# Fitting an antibody to a bacterial repressor

How can an antibody grip a surface where acids, bases and nonpolar side chains lie close together? Burying a charge costs it its water, so a binder must offer something in return. That is the problem at this site on a bacterial transcriptional repressor, formed by helices, strands and loops.

Target: MTENIATSQLDPADLLRQAGLRVTAGRVAVIKHLQSNPHTNADNLLIHVRQEIGAMSRQAMYDALHALADAGVVRVAQLDQRSVLYEINHGDNHHHLVCRSCGQIEDVPCAIGHAPCLEPVIDHGFLVDEAEVIYRGTCASCLAAAK

Starting antibody Fv: VH: EVKLHQSGAELVNPGASVKISCKAPGYNFLQYKTEWVKQRPGHGLEWIGEIFPADGKTNYNEKFKDKATFTADTSSNTAYMQLSSLTSDDSAVYYCAKGRTIYWGQGTTVTVSS VL: DIELTQSPSSMYASLGERVTITCKASQDIDNNLNWFQQKPGKSPKTLIYHADNLMDGVPSRFSGSGSGQDYSLIISSLEFEDMGIYYCLQYDERPHTFGGGTKLELK

Computed backbone of the complex, before any changes:
């Protein structure tokens, strides 16, 4: 068990205050859902938030996500031009495994435990502070189905 | 280092259009809004609007809704603003900025000849 | 639209002097306010974000304070390179709006 589990249990209102954001029912509900369900798209997120707080417009959902992203509470991942996913930003430089068959996504922790997780052989004078790695393959469920 | 780099000055005729580019190579372009600001002497600074590059969603100041159009190219980390139907009132310096207006581009001067 | 009223519109100050510039919002903006400096012919440079956070590389003589509707930018000891125009910006509500600016000149 890593300290990432403890971070995922932080009170959403405290995360908002620490980020300098107004505490609203919509933002709290978004964070709460993402703490338990990483890699969620905006449409699925809207469905679940509406179940929690009763009403939220699509515009209000995007406004909340954009505010959370700008403040660094939420990380945005674009796995391809059509797949925009959201997750809580743990600041741990973790990576993603993506199943080519079903789209299942799993987190892969940084192998060295700090950012940047990978150093380029030639940095060209950059201060490198993050590595983004996407592993693509076939998940265990899809491998089993092919037998 | 965050650096926003805008396209060069434009001298254009009334009624024409112009497209200003804003390159953002120093940060995760998808993660942050790109905002656009107009500056004219005597009129101060005016927020034109914003785009979120990951999803392409835009918000415009109502004053500029029929004047400006934002796009973003996530493959080249470049945001664009097109200004249409130019008049002398559109002569200004235009800036792009990273979300919450923290980092600014160098500005693009647009001059509409009269 | 949220109106930001900066005071003063211009001022003269001596080297080493403490300078205070104020920005009053027409409503509570919950510290969603930045301060930036602009020198003639140059692009803006953000000094303070979210009311009181100093940008990296900005000298520690700069600070921000305030809450609700009332915000201040403070230069604890004025230096020659601090001449220019200072603006506040609110991003609490759309459209985002700017103060009218404060021109700071050497006495």
């Amino acid at each position: 068990m890593t300290e990432n589990i403890a971070t995922s249990q932080l009170d959403p209102a405290d995360l908002l205050r620490q980020a300098g954001l107004r505490v609203t029912a919509g933002r709290v509900a978004v964070i709460k859902h993402l703490q338990s369900n990483p890699h969620t798209n905006a449409d699925n997120l809207l469905i679940h938030v509406r179940q929690e707080i009763g009403a939220m417009s699509r515009q209000a959902m995007y406004d909340a996500l954009h505010a959370l992203a700008d403040a660094g509470v939420v990380r945005v991942a674009q796995l391809d031009q059509r797949s925009v996913l959201y997750e809580i930003n743990h600041g741990d430089n973790h990576h993603h495994l993506v199943c080519r068959s079903c789209g299942q996504i799993e987190d892969v922790p940084c192998a060295i435990g700090h950012a940047p997780c990978l150093e380029p052989v030639i940095d060209h004078g950059f201060l490198v502070d993050e590595a983004e790695v996407i592993y693509r393959g076939t998940c265990a469920s899809c491998l089993a189905a092919a037998k | 280092e965050v650096k926003l780099h805008q396209s060069g000055a434009e001298l254009v005729n009334p009624g024409a259009s112009v497209k200003i580019s804003c390159k953002a190579p120093g940060y995760n372009f998808l993660q942050y809004k790109t905002e656009w600001v107009k500056q004219r002497p005597g009129h101060g600074l005016e927020w034109i609007g914003e785009i979120f590059p990951a999803d392409g969603k835009t918000n415009y100041n109502e004053k500029f809704k029929d004047k400006a159009t934002f796009t973003a190219d996530t493959s080249s980390n470049t945001a664009y603003m097109q200004l249409s139907s130019l008049t002398s009132d559109d002569s200004a310096v235009y800036y792009c900025a990273k979300g919450r207006t923290i980092y600014w581009g160098q500005g693009t001067t647009v001059t509409v000849s009269s | 639209d949220i109106e930001l009223t900066q005071s003063p519109s211009s001022m003269y100050a001596s080297l080493g002097e403490r300078v205070t510039i104020t920005c009053k919002a027409s409503q509570d903006i919950d510290n969603n306010l930045n301060w930036f400096q602009q020198k003639p012919g140059k692009s803006p440079k953000t000094l303070i974000y979210h009311a009181d956070n100093l940008m990296d590389g900005v000298p520690s003589r700069f600070s921000g304070s305030g809450s609700g509707q009332d915000y201040s930018l403070i230069i604890s000891s004025l230096e020659f390179e601090d001449m220019g125009i200072y603006y506040c910006l609110q991003y609490d509500e759309r459209p985002h709006t700017f103060g009218g600016g404060t021109k700071l000149e050497l006495k």

HC and LC mark the binder's heavy and light chains, each numbered sequentially, and residues without a prefix belong to the target. Each variant is made from the parent, the best design so far, and compared with it. All structures and binding outcomes here come from computed predictions of the interface, and none is measured.

## 1. HC Q31→E and LC R94→D

HC Q31, in CDR-H1, hydrogen-bonds to the backbone of A69, V74 and V76, while LC R94, in CDR-L3, forms a salt bridge with D63. What happens when both become acids?

The variant ranks far worse, with no reliable pose. Glutamate lacks glutamine's hydrogen-bond donor, and LC D94 would face a like charge, so either could be responsible.

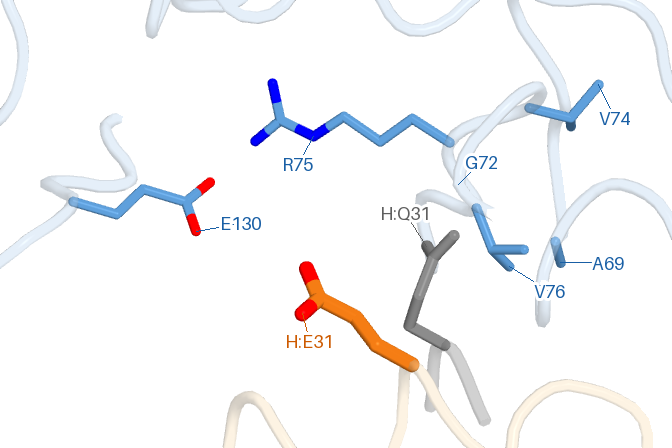
HC Q31→E near A69, V74 and V76, with old side chains gray, new ones orange and target residues blue. Here and below, any dashes link polar atoms that lie close in one sampled model; some don't hold up in repeat predictions, and the text doesn't count them.

## 2. HC Q31→N and HC K33→R

HC K33 lies against H66 and D70, hydrogen-bonding to D70 through its backbone. How does arginine fare here, alongside a shorter amide at the backbone-binding HC Q31?

The ranking hardly moves, and the parent stays. HC R33 adds a salt bridge to D70. HC N31 meets R75 and keeps the V76 bond but loses A69 and V74, and contacts with Q78 disappear. Gains and losses may cancel.

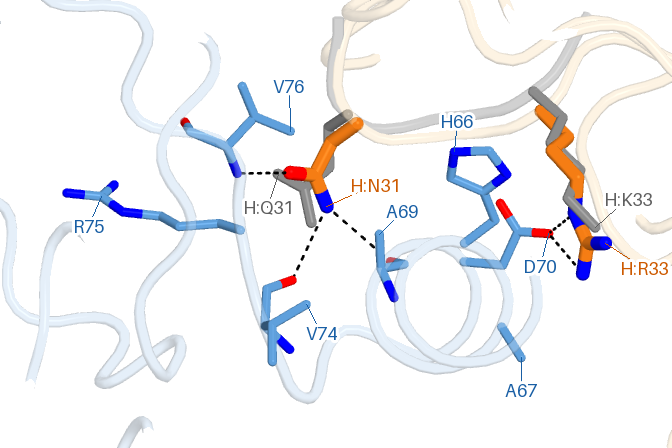
HC Q31→N and HC K33→R with H66, D70, R75 and V76.

## 3. HC L30→F and LC D92→R

HC L30 rests on Q78, and LC D92 pairs with R22. What do a larger hydrophobe and a reversed charge bring?

The predicted effect is strongly negative, leaving the pose uncertain. Setting arginine against R22 is the likelier cause, though the added ring is not tested separately.

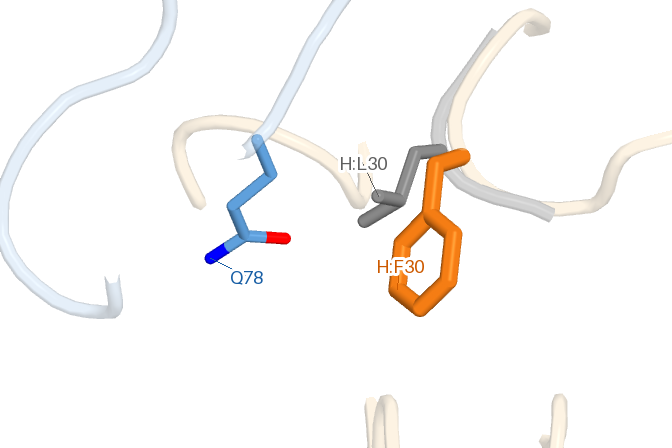
HC L30→F beside Q78.

## 4. HC Q31→N and HC K33→A

The backbone-binding glutamine shortens again, and the lysine lying on H66 and D70 becomes alanine. How much does that side chain matter?

This variant ranks far worse and finds no dependable pose. It differs from variant 2 only at HC 33, which isolates the substitution. Alanine presumably can neither cover H66 nor balance the charge of D70.

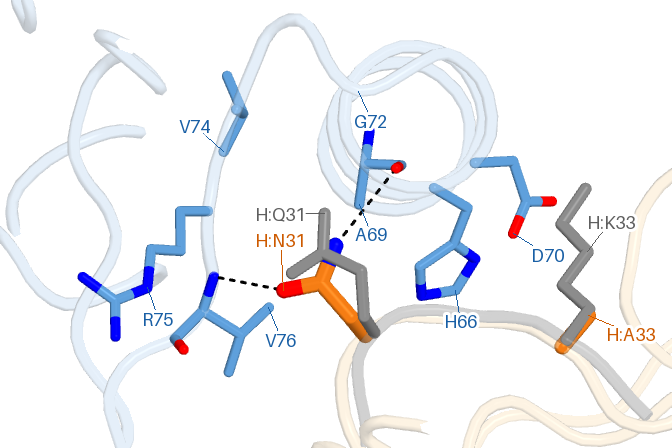
HC Q31→N and HC K33→A near H66, D70 and V76.

## 5. HC Y32→L and HC F52→E

HC Y32 leans on D70, while HC F52, in CDR-H2, covers H66, A69 and V76. What follows when both rings go?

The pair is predicted to diminish binding sharply, and no clear complex emerges. Burying glutamate against nonpolar A69 and V76 is probably costly, although the leucine may contribute.

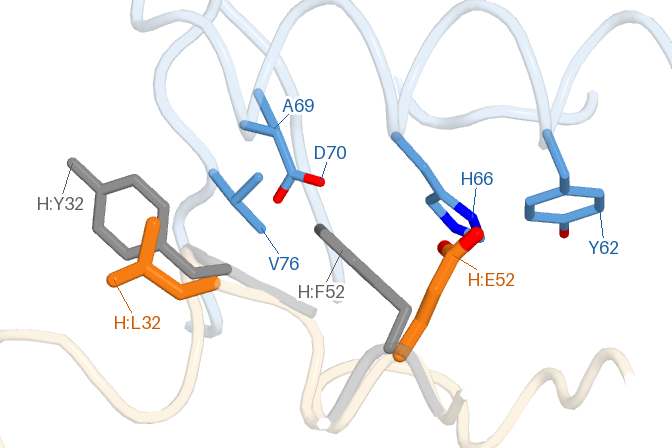
HC F52→E and HC Y32→L around H66, A69, D70 and V76.

## 6. HC A54→S, HC D55→T and HC R100→D

The backbone of HC A54 bonds to Q78. HC D55 touches Y62 and hydrogen-bonds to H66, and HC R100, in CDR-H3, contacts A71. How do two hydroxyls and a charge reversal fare?

Together they rank far worse, without a trustworthy pose. An acid at HC 100 might be repelled by nearby D70, but the three effects cannot be separated.

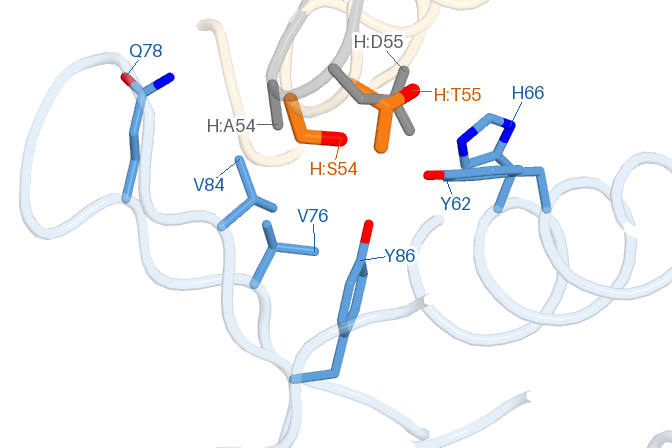
HC A54→S and HC D55→T near Y62, H66 and Q78.

## 7. HC Y32→K and LC R94→K

HC Y32 sits against D70, and LC R94 pairs with D63. What does lysine do in each place?

The variant ranks better and becomes the parent. LC K94 preserves the salt bridge, while HC K32 adds hydrogen bonds to the backbone of A69 and D70. Carbonyls near a helix end suit a positive donor, which may explain the gain, though both mutations share the result. HC Q31 also shifts from A69 and V74 toward R75 and V76.

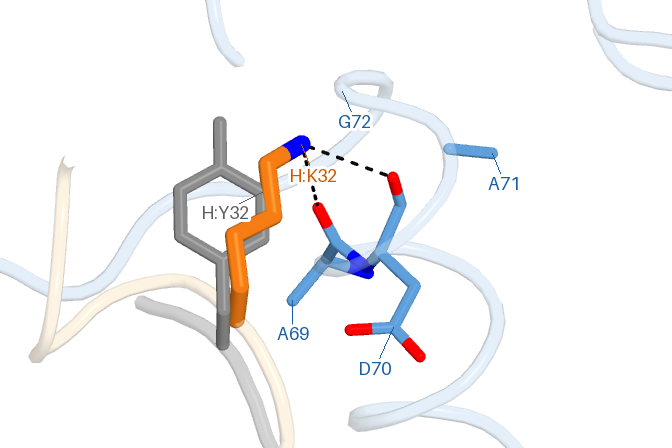
HC Y32→K beside A69, D70 and A71.

## 8. HC K33→H, HC R100→I and LC D30→Q

In this parent, HC K33 covers H66 and salt-bridges to D70, HC R100 touches D70 and A71, and LC D30, in CDR-L1, meets R22. What if all three become largely neutral?

Predicted binding falls steeply, and the pose is unresolved. Each mutation removes a charge beside an opposite one, so the losses may add up.

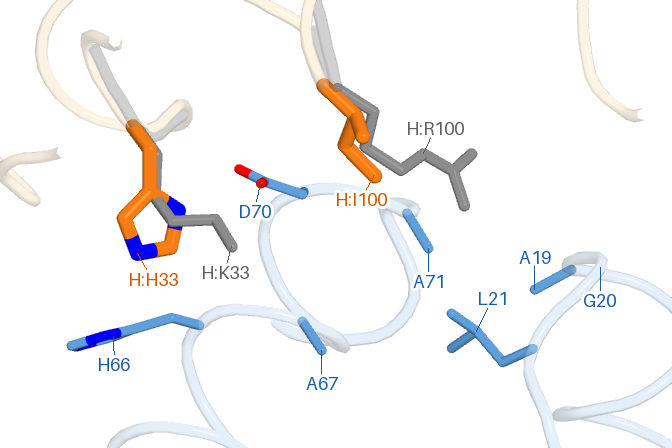
HC R100→I and HC K33→H near H66, D70 and A71.

## 9. LC D30→S, LC D92→N and LC K94→N

LC D30 and LC D92 attend R22, while LC K94 pairs with D63. How do neutral polar groups compare?

They rank far worse. LC S30 and LC N92 only graze R22, and LC N94 has no lasting contact. Hydrogen bonds from HC N59 to D63 and from the LC D28 backbone to R22 also vanish. Polarity alone apparently cannot replace this set of charges.

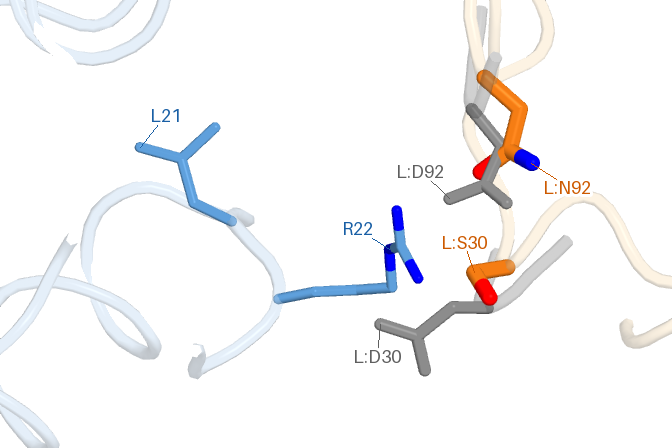
LC D30→S and LC D92→N near L21 and R22.

## 10. HC F52→S and LC D30→W

HC F52 spans H66, A69 and V76, and LC D30 lies against R22. What comes of removing a ring from one site and adding one at the other?

The predicted effect is heavily negative, with no convincing pose. Serine would leave a nonpolar patch uncovered, while tryptophan removes an acid and could crowd R22.

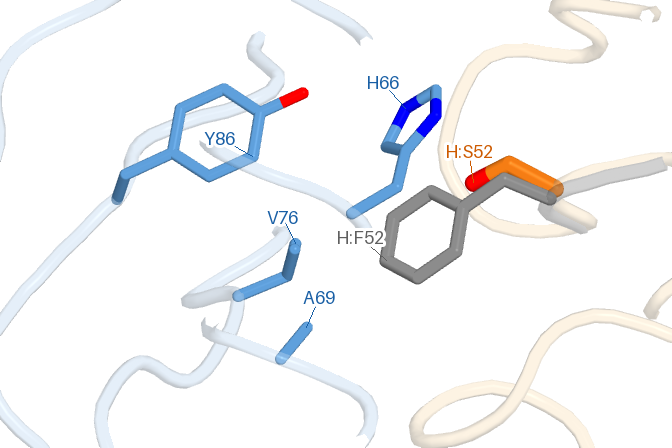
HC F52→S near H66, A69 and V76.

## 11. HC K33→R and HC K57→Y

HC K33 engages H66 and D70, and HC K57, in CDR-H2, runs along Y62 and H66. How do arginine and tyrosine suit these helical residues?

They are predicted to boost binding, and both are carried forward. HC R33 keeps the lysine's contacts, while HC Y57 also reaches Q59. Broader packing may be the reason, although the arginine could help too. The gain comes despite HC E50 now lying near the like-charged D63.

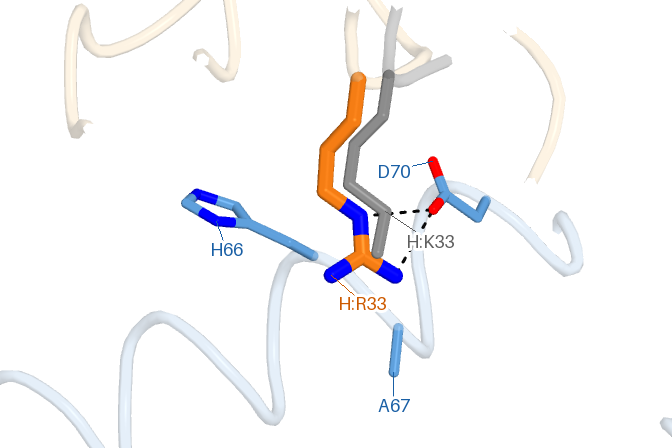
HC K33→R with H66, A67 and D70.

## 12. HC R33→Y and HC D55→V

HC R33 covers H66 and pairs with D70. HC D55 touches Y62 and hydrogen-bonds to H66 and Y86. What happens with uncharged, more hydrophobic replacements?

The variant ranks far below its parent and cannot be placed reliably. Tyrosine cannot form a salt bridge and valine's side chain cannot hydrogen-bond, so either loss could matter.

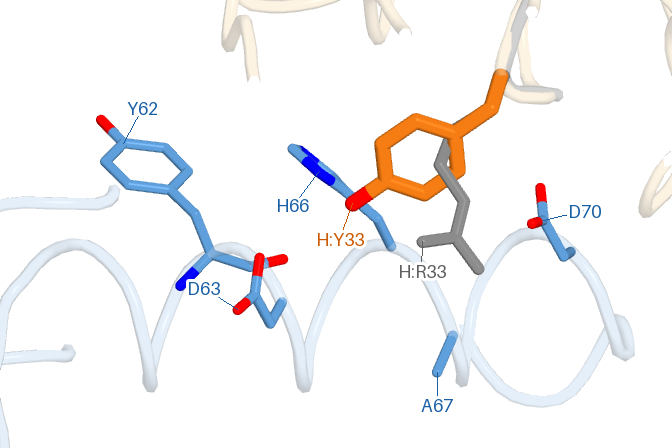
HC R33→Y near H66 and D70.

## 13. HC Y27→S and HC F52→L

HC Y27, in CDR-H1, has no regular partner, whereas HC F52 covers H66, A69 and V76. What does shrinking both do?

The predicted effect is neutral, so the parent stands. HC S27 just brushes D129, and HC L52 keeps only H66. Leucine may supply enough nonpolar bulk, though the contacts do not explain why the lost packing costs so little.

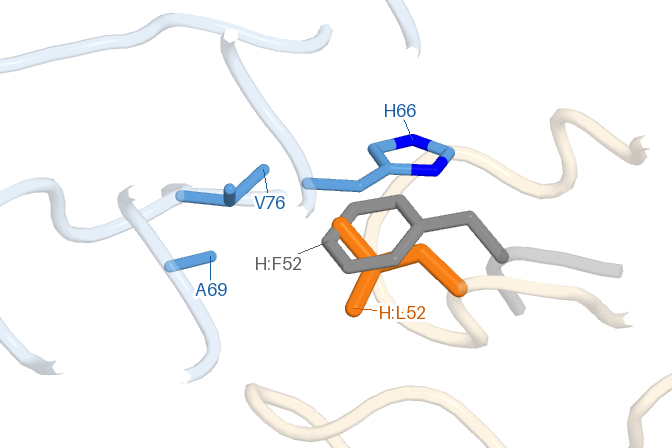
HC F52→L with H66, A69 and V76.

## 14. HC Y57→M and LC I29→V

HC Y57 lies across Q59, Y62 and H66, while LC I29 scarcely reaches R22. How do methionine and valine compare?

They rank about level with the parent, which is retained. HC M57 loses Q59 but holds Y62 and H66, and LC V29 stays marginal. Neither a ring at HC 57 nor its Q59 contact seems essential.

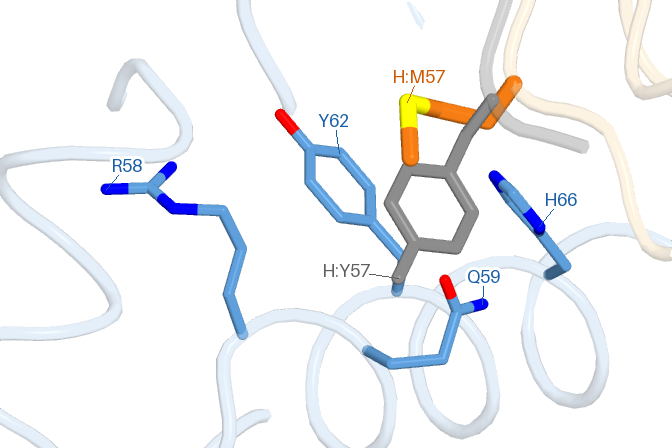
HC Y57→M beside Q59, Y62 and H66.

## 15. HC Q31→N, LC N32→Q and LC M55→E

HC Q31 contacts R75 and V76, bonding to the latter's backbone. LC N32 skims G20, and LC M55, in CDR-L2, makes no stable contact. What follows from resizing two amides and adding an acid?

This variant ranks better and takes over as parent. HC N31 keeps R75 and the V76 bond, LC Q32 hydrogen-bonds to the G20 backbone, and LC E55 remains unengaged. HC Y27 gains a bond to N89, and HC R100 contacts A71. Glutamine's extra reach plausibly helps, but no mutation is isolated.

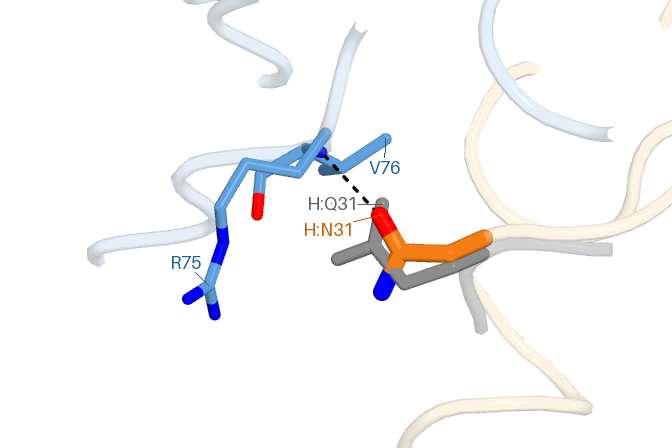
HC Q31→N with R75 and V76.

## 16. HC F52→A and HC D55→T

HC F52 covers H66, A69 and V76, and HC D55 touches Y62 and bonds to H66 and Y86. What do alanine and threonine offer instead?

The pair is predicted to diminish binding. HC A52 touches only H66. HC T55 keeps the H66 bond and packs against Y62 and Y86, but loses the Y86 bond. HC L30 and HC N31 settle onto V76, while contacts with R75 and N89 lapse. Reduced nonpolar bulk and lost hydrogen bonds may both count.

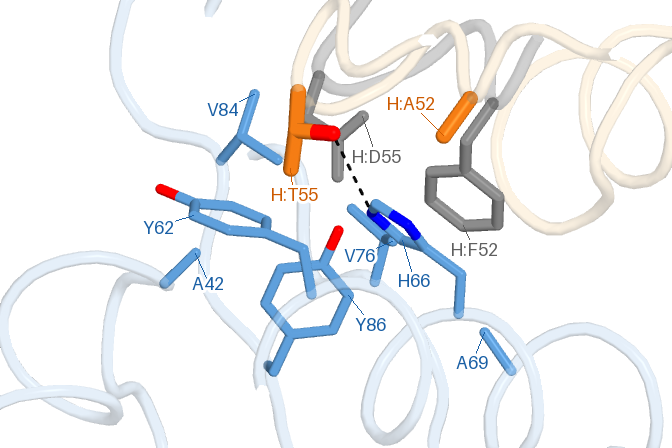
HC D55→T and HC F52→A among Y62, H66, V76 and Y86.

## 17. HC D55→H, HC Y57→K and LC Y91→H

HC D55 bonds to H66 and Y86, HC Y57 spans Q59, Y62 and H66, and LC Y91 lightly touches G20. How do two histidines and a returning lysine fare?

They rank far worse, with no settled pose. Earlier parents accommodate HC K57, so suspicion falls more on the histidines, especially the one replacing the acid beside H66.

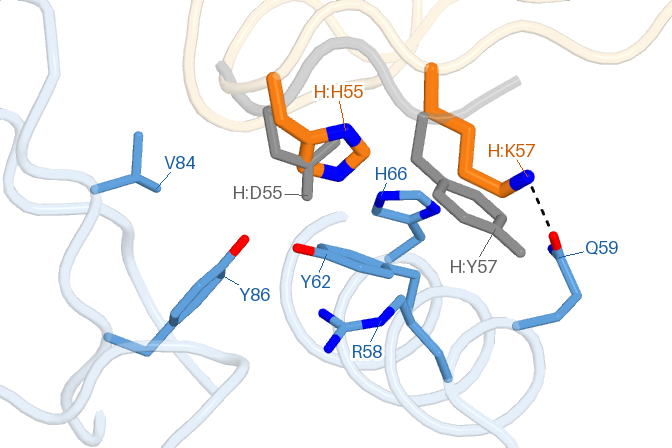
HC D55→H and HC Y57→K near Y62, H66 and Y86.

## What the target asks of a binder

Variant 15 is the best overall, ranking far better than the start, with a confidently predicted interface. It carries HC Q31→N, Y32→K, K33→R and K57→Y, plus LC N32→Q, M55→E and R94→K.

Final design: VH: EVKLHQSGAELVNPGASVKISCKAPGYNFLNKRTEWVKQRPGHGLEWIGEIFPADGYTNYNEKFKDKATFTADTSSNTAYMQLSSLTSDDSAVYYCAKGRTIYWGQGTTVTVSS VL: DIELTQSPSSMYASLGERVTITCKASQDIDNQLNWFQQKPGKSPKTLIYHADNLEDGVPSRFSGSGSGQDYSLIISSLEFEDMGIYYCLQYDEKPHTFGGGTKLELK

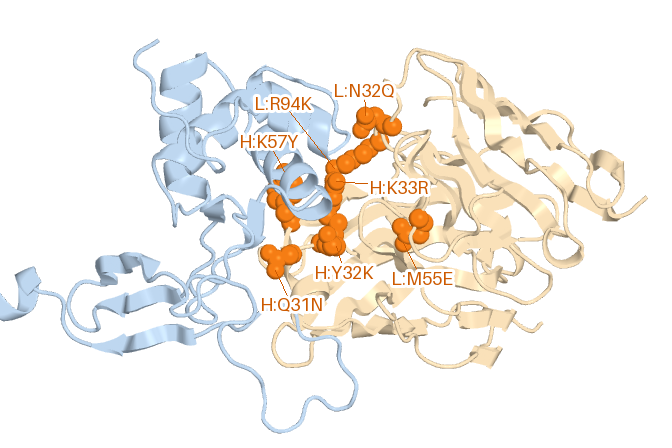
The whole final complex, with the target pale blue, the binder pale orange and side chains changed from the start as orange spheres.

The predictions favor matched charges. The clearest need is lysine or arginine at HC 33, facing H66 and D70, with HC K32 and HC R100 nearby. D63 suits either base at LC 94, while R22 suits the acids LC D30 and LC D92. Amides at HC 31 and LC 32 reach the backbone of V76 and G20.

Around H66, the models favor phenylalanine or leucine at HC 52, tyrosine or methionine at HC 57, and aspartate at HC 55, bonding to H66 and Y86. Since mutations come in groups, most of these preferences remain inferences. The predictions argue against reversing or removing paired charges, putting a tiny or acidic residue at HC 52, and replacing HC D55.